Side-Chain Edits in an Antibody Fv Against a Cyclophilin-Like Protein

The target is a cyclophilin-like domain-containing protein from Bacillota: MAYQGWTEPIEQVGATDESKNENSHAVDGRIKLTFNNEEVIVKMDDNPTSRDFIRLLPLTLTLEDYAGTEKINYLEKRLSTVDAPSGIDPSVEDFTYYSPWGNMAIFYKDFHYSNGLIKLGKIESGIEKLANMTGIFTVKIEKMD

The starting Fv, numbered sequentially along each chain, is: VH: QVQLVQSGAEVKKPGASVKVSCKASGYTFTNYKIHWVRQAPGQGLEYMGWINYDSGKTNYAQKFQGRVTMTRDTSISTVYMEVRRLRSDDTAVYYCATIHYDFDVWGQGTLVTVSS VL: DIVMTQSPSSLSASVGDRVTITCRASQNIYYPLHWYQHEPGKAPKLLIYAASYLQGGVTSRFSGSGSGTDFTLTISTLQPEDFATYYCLQLRSTIKTFGGGTKVDIK

Computed backbone of the complex, before any changes:
């Protein structure tokens, strides 16, 4: 293990093609949400919390509406809050984690500043596809290849 | 500063209806859920239901299903809660509130007295 | 509906006492639980959100703990302004529910 403050991989070598392969998904940072024959792509930020979320993938989970502003799911595992700001002011298309409740939250409307809210990424397009879903619906979340 | 201001006290007879208003001010967005809560004399807080201000979608607690109607008028930033077929045990202070994570704002309360 | 069973329904205490109030949910609600202080003639005041997070502007004498089904509000050193009724509220389900309340009276 050669990295300080990161995960502890078995091998550290100079700048080789294997080093680039180990970082490929983090560099691209895209994940895909599939639901109701629709597809939405999220560009993920690179922070300890987003990396923890990506490590859980692939996931199949349900989303439900919360407050008329976001779609949520209560994750089975809590994500790291290392280096997270105290909170954020979410915007439309923000893919977030609310640490006090342990839920992911995808905003389709603006909302006020919330303590403990952490941005994980942003939806590139198609937010209306999520916003228009009613009730509880199933989503598959996976890394882009 | 976000505030919820409710209409004044009401005195009603059994069998009548009452409509309480809750006006929002200081909001920079219009997509709040407005919750309604009441407290009858000597009783605890009782949850009644909510209305989504933007869409007008409602959900009512089972006890109030069929007697309560929540509406809104987006032109004046106001939601309404109506209780029909009033009974004496509907005497209570009625509150509107927006509750979302740590964002928590309550109206001042409206006393509704139902007496013959 | 999720039933919230709050205990005790009332208690008598002196200034300086440590007070502990509990709520039990009829099913797992994870963390979406708020604690409110309510005084007659005023709107309820949020003290603790998400089971254990102190609301801004609230004295650190208040603390919350628990998750799942069992939750506790603690007042470490009771002050004269703390004599009020306290409620838990679960926010896990679409229809929210309050506990029955705990009245804290002066001894």

All structures and effects on binding come from computational prediction, not measurement.

1. The first mutant carries heavy-chain D102N in CDR-H3, where Asp102 hydrogen-bonds to target Asn115. The mutation is predicted to compromise affinity, and the starting design remains the incumbent. The mutant cannot be placed reliably on the target. Asparagine keeps the shape of aspartate but exchanges a charged oxygen for a hydrogen-bond donor, so the carboxylate probably matters.

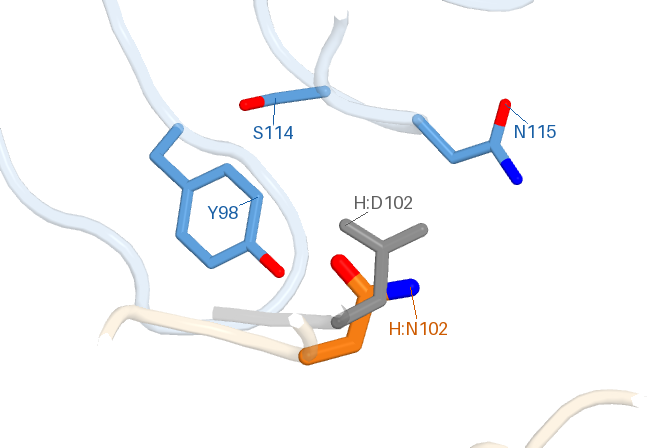
Heavy-chain D102N near target Tyr98, Ser114 and Asn115, with the old side chain gray, the new one orange and target residues blue. Here and below, any dashes link polar atoms that lie close in one sampled model; the description keeps to bonds found in a majority of the models.

2. Heavy-chain Y101F alters the neighboring tyrosine, which rests against target Tyr66, Tyr98 and Trp101 and hydrogen-bonds to Glu70 and Asn103. In this mutant, predicted recognition of the target is poorer, and the edit is dropped. No dependable binding arrangement emerges. Only the hydroxyl is removed, which suggests that its hydrogen bonds help anchor the loop.

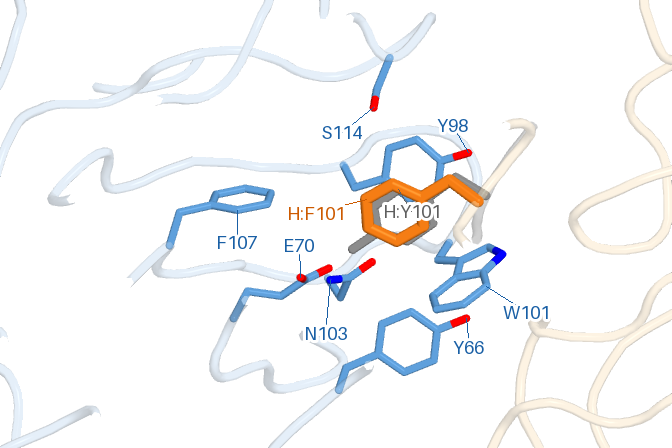
Heavy-chain Y101F with target Glu70, Tyr98, Trp101 and Asn103.

3. Heavy-chain Y101L replaces the same ring and hydroxyl with a branched aliphatic group. This mutant is expected to bind less tightly than the incumbent, so tyrosine stays. Its position on the target is uncertain. Hydrophobicity alone seems insufficient where the target offers both aromatic and polar partners.

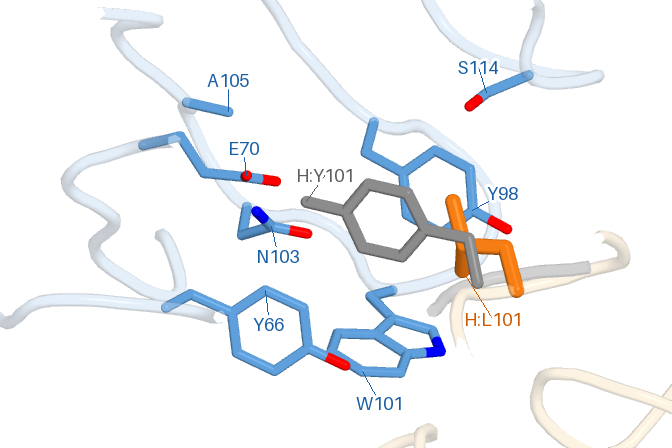
Heavy-chain Y101L, laid onto the earlier design's pose, with target Glu70, Tyr98, Trp101 and Asn103.

4. Heavy-chain F29Q changes a CDR-H1 residue that has no consistent contact with the target. The mutation is predicted to spare affinity and is not adopted. Gln29 only grazes target Asp110, Phe111 and His112, apparently too lightly to matter.

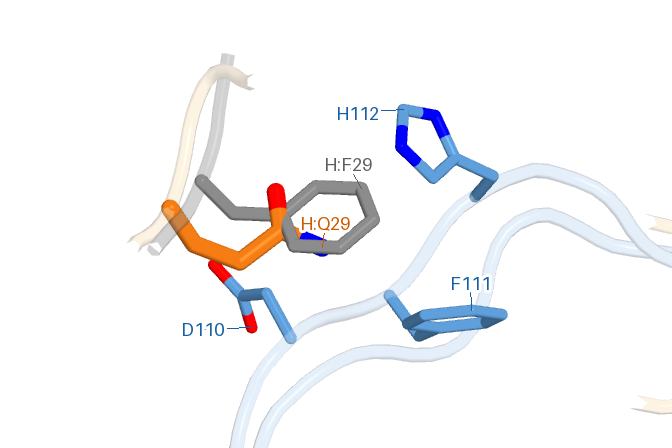
Heavy-chain F29Q near target Asp110, Phe111 and His112.

5. Light-chain A50L enlarges a CDR-L2 residue that lies against target Pro100. Modelled recognition is poorer in this mutant, and alanine is kept. The complex has no well-defined arrangement. A methyl group may be all that fits beside the rigid proline ring.

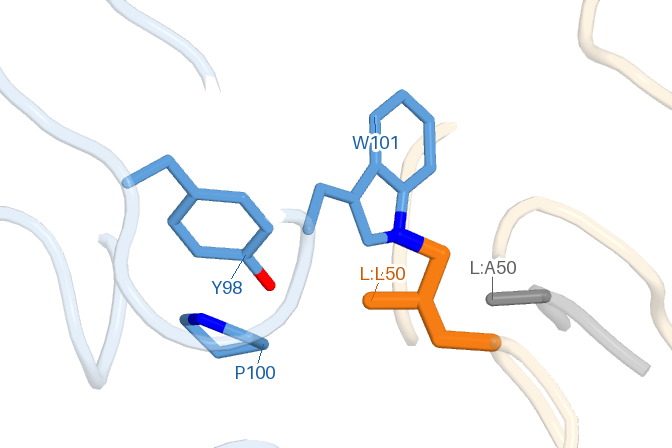
Light-chain A50L with target Tyr98, Pro100 and Trp101.

6. Light-chain P32M replaces a CDR-L1 proline that touches target Tyr74 and Trp101. The mutant is predicted to bind more tightly and becomes the incumbent. Met32 keeps both partners and reaches target Tyr66, while light-chain Tyr30 now meets target Tyr74. Heavy-chain Tyr101, however, loses touch with target Tyr66 and its hydrogen bond to Asn103. The flexible methionine plausibly covers enough aromatic surface to outweigh these losses.

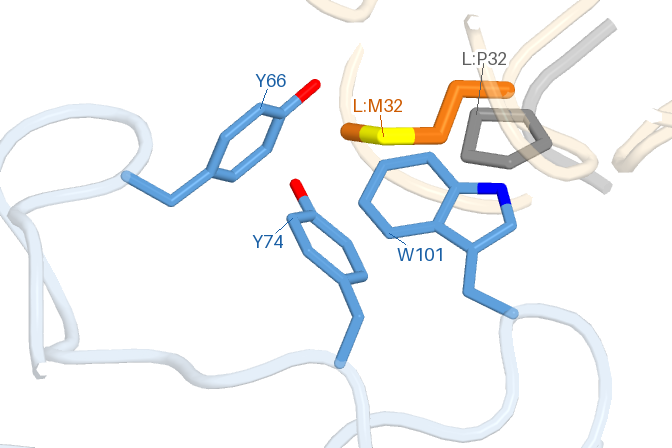
Light-chain P32M with target Tyr66, Tyr74 and Trp101.

7. This mutant combines heavy-chain F103Y in CDR-H3 with light-chain R92V in CDR-L3. Heavy-chain Phe103 lies against target Phe111 and His112, and light-chain Arg92 against target Tyr74. Together the mutations severely compromise predicted affinity, and both are discarded. No reliable complex results. The added hydroxyl may crowd its neighbors, or valine may fall short of Tyr74, but the effects cannot be separated.

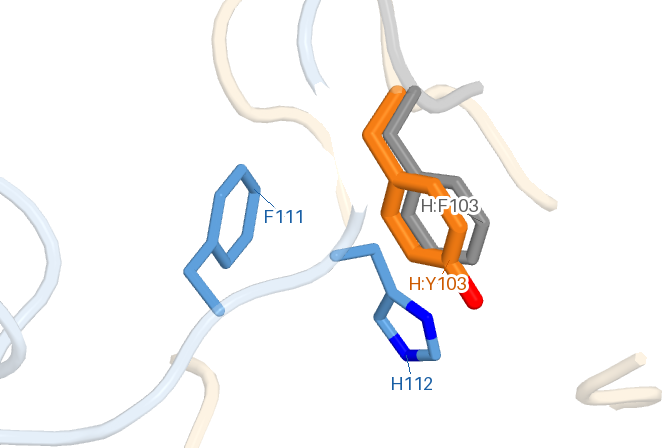
Heavy-chain F103Y with target Phe111 and His112.

8. Heavy-chain H100F changes a CDR-H3 histidine that touches target Tyr66, Ala67 and Phe111 and hydrogen-bonds to Glu70. Predicted recognition is much poorer, so the incumbent stands. The mutant's placement is unresolved. Phenylalanine supplies a ring but no donor, which would leave the Glu70 carboxylate facing a nonpolar group.

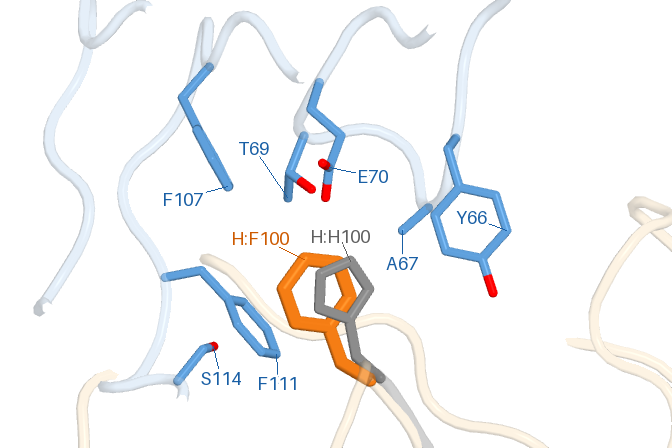
Heavy-chain H100F with target Tyr66, Ala67, Glu70 and Phe111.

9. Heavy-chain H100Y puts a phenol in place of that histidine and its bond to target Glu70. This mutant is expected to bind about as tightly as the incumbent, which is retained. Tyr100 preserves the contacts with target Tyr66, Ala67 and Phe111 and hydrogen-bonds to both Glu70 and Thr69. Comparison with phenylalanine suggests that the site accepts a larger ring provided it carries a donor.

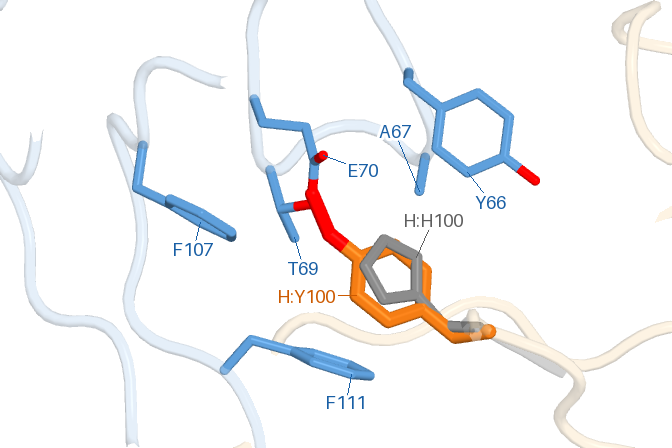
Heavy-chain H100Y with target Tyr66, Ala67, Thr69, Glu70 and Phe111.

10. Heavy-chain Y101I returns to the tyrosine that, in the incumbent, hydrogen-bonds to target Glu70 and nestles against Glu70, Tyr98 and Trp101. The mutation is predicted to compromise affinity severely and is rejected. No trustworthy arrangement is found. Like leucine, isoleucine lacks both the flat ring and the hydroxyl, the likely source of the loss.

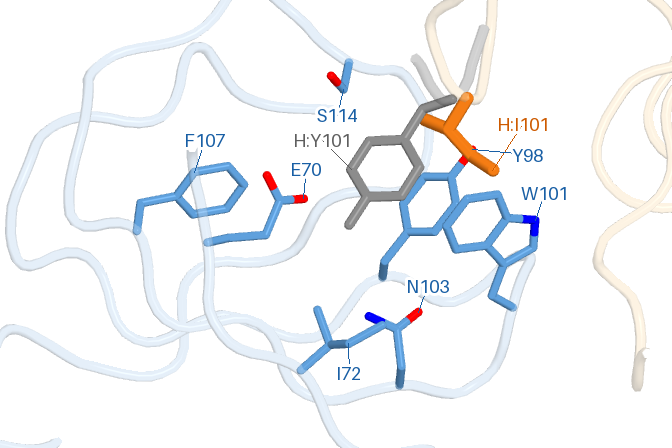
Heavy-chain Y101I, laid onto the earlier design's pose, with target Glu70, Tyr98 and Trp101.

11. Heavy-chain Y101N substitutes a small amide for the same tyrosine. Computed recognition is much poorer, and tyrosine again stays. The Fv cannot be positioned with confidence. Asparagine can donate hydrogen bonds but is probably too short to reach target Glu70. Taken together, the substitutions here suggest that ring and hydroxyl work as a unit.

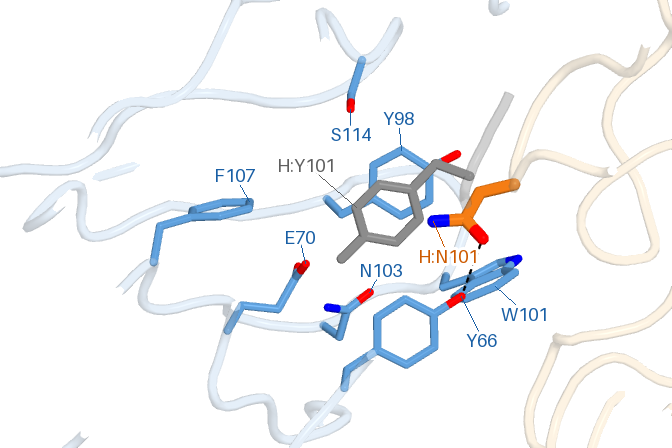
Heavy-chain Y101N with target Glu70, Tyr98, Trp101 and Asn103.

12. Heavy-chain K33Y replaces a CDR-H1 lysine that touches target Ala67. The mutant is predicted to bind far more tightly and becomes the incumbent. Tyr33 covers target Ala67 and Gly68 and hydrogen-bonds to the Gly68 backbone. These small loop residues leave the main chain accessible, which probably suits a rigid ring with a polar tip better than a flexible, charged lysine.

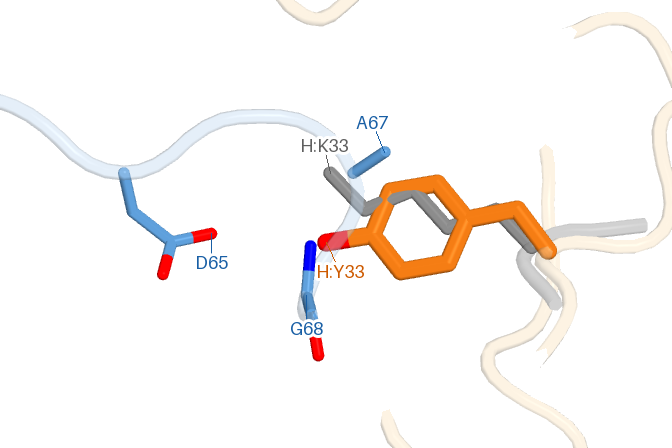
Heavy-chain K33Y with target Asp65, Ala67 and Gly68.

13. Light-chain Y30G and M32P together remove a CDR-L1 ring that touches target Tyr74 and restore proline where methionine meets target Tyr66, Tyr74 and Trp101. The mutations boost predicted affinity, and both pass into the new incumbent. Gly30 makes no lasting contact, and Pro32 touches target Tyr74 and Trp101. Heavy-chain Tyr101 regains its hydrogen bond to target Asn103, heavy-chain His100 settles against target Glu70, and light-chain Leu91 meets target Trp101. A less bulky CDR-L1 may let the central residues seat better, though neither edit can be credited alone.

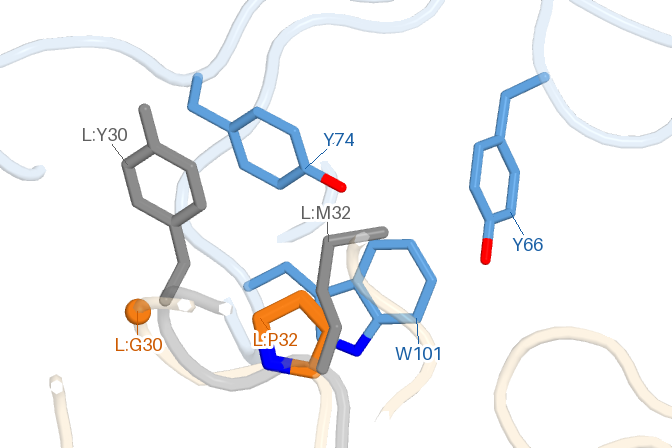
Light-chain Y30G and M32P with target Tyr66, Tyr74 and Trp101.

14. Light-chain K96Q changes a CDR-L3 lysine that hydrogen-bonds to target Tyr66. Predicted recognition is intact, and the incumbent is unchanged. Gln96 has no persistent contact with the target, so the lysine's bond appears to contribute little.

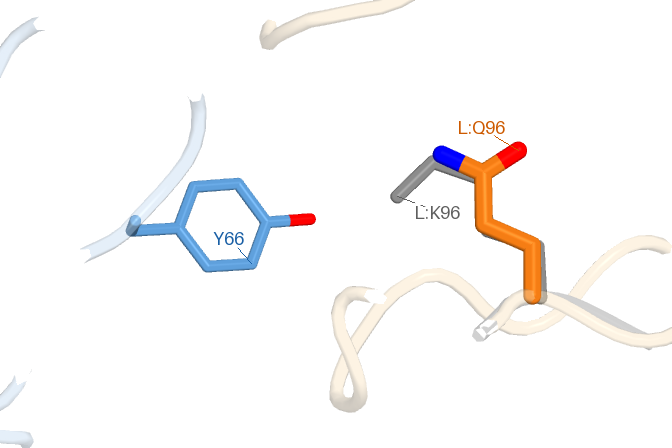
Light-chain K96Q with target Tyr66.

15. Light-chain S93G removes a CDR-L3 side chain that only brushes target Tyr66. The mutant is expected to bind less tightly, and serine is kept. Gly93 makes no regular contact, and target Tyr66 loses its hydrogen bonds to the light-chain Leu91 backbone and Lys96, along with its contact with light-chain Thr94. Heavy-chain His100 gains a hydrogen bond to target Thr69. Glycine may loosen CDR-L3, displacing neighbors that matter more to the interface than Ser93 itself.

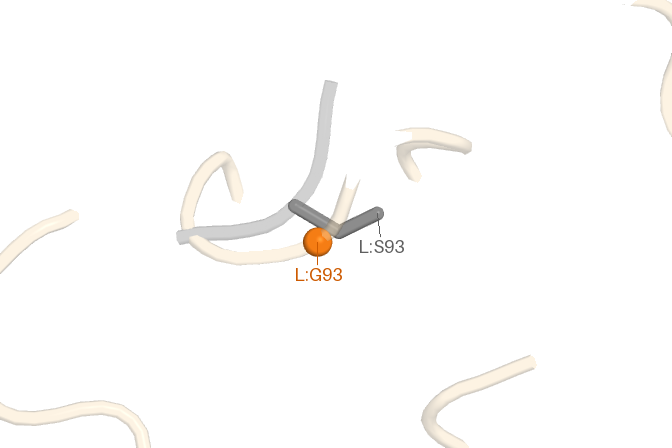
Close-up of light-chain S93G, with no target residue near enough to be drawn.

16. This mutant pairs light-chain Y49R in the framework with light-chain Y53R in CDR-L2. Tyr49 skims target Tyr98 and Asn115, while Tyr53 rests on target Pro100. The mutations compromise predicted affinity, and neither is kept. Both arginines retain these contacts, and heavy-chain Tyr101 gains one with target Phe111, but light-chain Arg53 lies close to target Arg78. Repulsion between the positive charges is a plausible cause, although Y49R may also contribute.

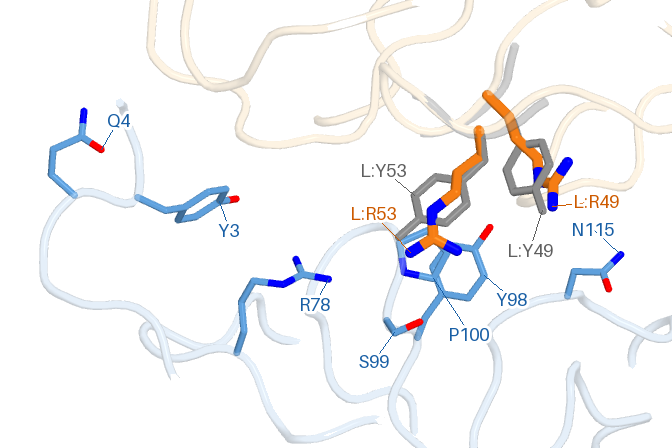
Light-chain Y49R and Y53R with target Arg78, Tyr98, Pro100 and Asn115.

17. Heavy-chain Y32F removes the hydroxyl from a CDR-H1 tyrosine that touches target Phe111. Modelled recognition is intact, and the incumbent stands. Phe32 does not hold that contact, which therefore seems dispensable.

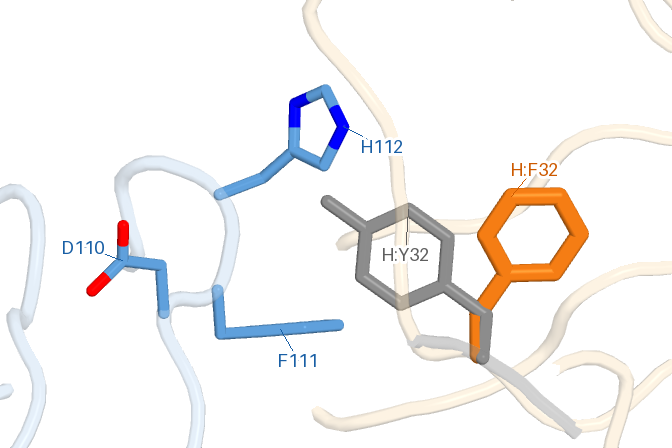
Heavy-chain Y32F near target Asp110, Phe111 and His112.

The best design is mutant 13, which differs from the start by heavy-chain K33Y and light-chain Y30G, with light-chain Pro32 restored. It is predicted to bind far better than the starting Fv, through a confidently modelled interface.

Its sequence is: VH: QVQLVQSGAEVKKPGASVKVSCKASGYTFTNYYIHWVRQAPGQGLEYMGWINYDSGKTNYAQKFQGRVTMTRDTSISTVYMEVRRLRSDDTAVYYCATIHYDFDVWGQGTLVTVSS VL: DIVMTQSPSSLSASVGDRVTITCRASQNIGYPLHWYQHEPGKAPKLLIYAASYLQGGVTSRFSGSGSGTDFTLTISTLQPEDFATYYCLQLRSTIKTFGGGTKVDIK

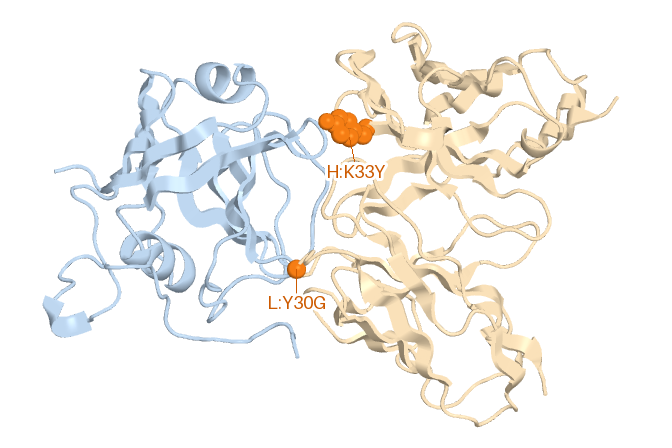
The final complex, with the target pale blue, the binder pale orange and side chains that differ from the start as orange spheres.

For this target, the predictions favor aromatic side chains that also donate hydrogen bonds. Heavy-chain position 101 calls for tyrosine, set against target Tyr98 and Trp101 and bonded to Glu70 and Asn103. Heavy-chain position 100 takes histidine or tyrosine to engage target Glu70, and heavy-chain position 33 benefits greatly from tyrosine over target Ala67 and Gly68. Aspartate is preferred at heavy-chain position 102, opposite target Asn115.

On the light chain, the predictions favor a small alanine at position 50 beside target Pro100, serine at 93 to support CDR-L3 near target Tyr66, and Gly30 paired with Pro32. Heavy-chain positions 29 and 32 and light-chain position 96 tolerate the edits tried. The models argue against nonpolar replacements facing target Glu70, added bulk at light-chain position 50 and glycine at light-chain position 93. On the less certain evidence of paired edits, they also discourage positive charge near target Arg78 and combining heavy-chain F103Y with light-chain R92V.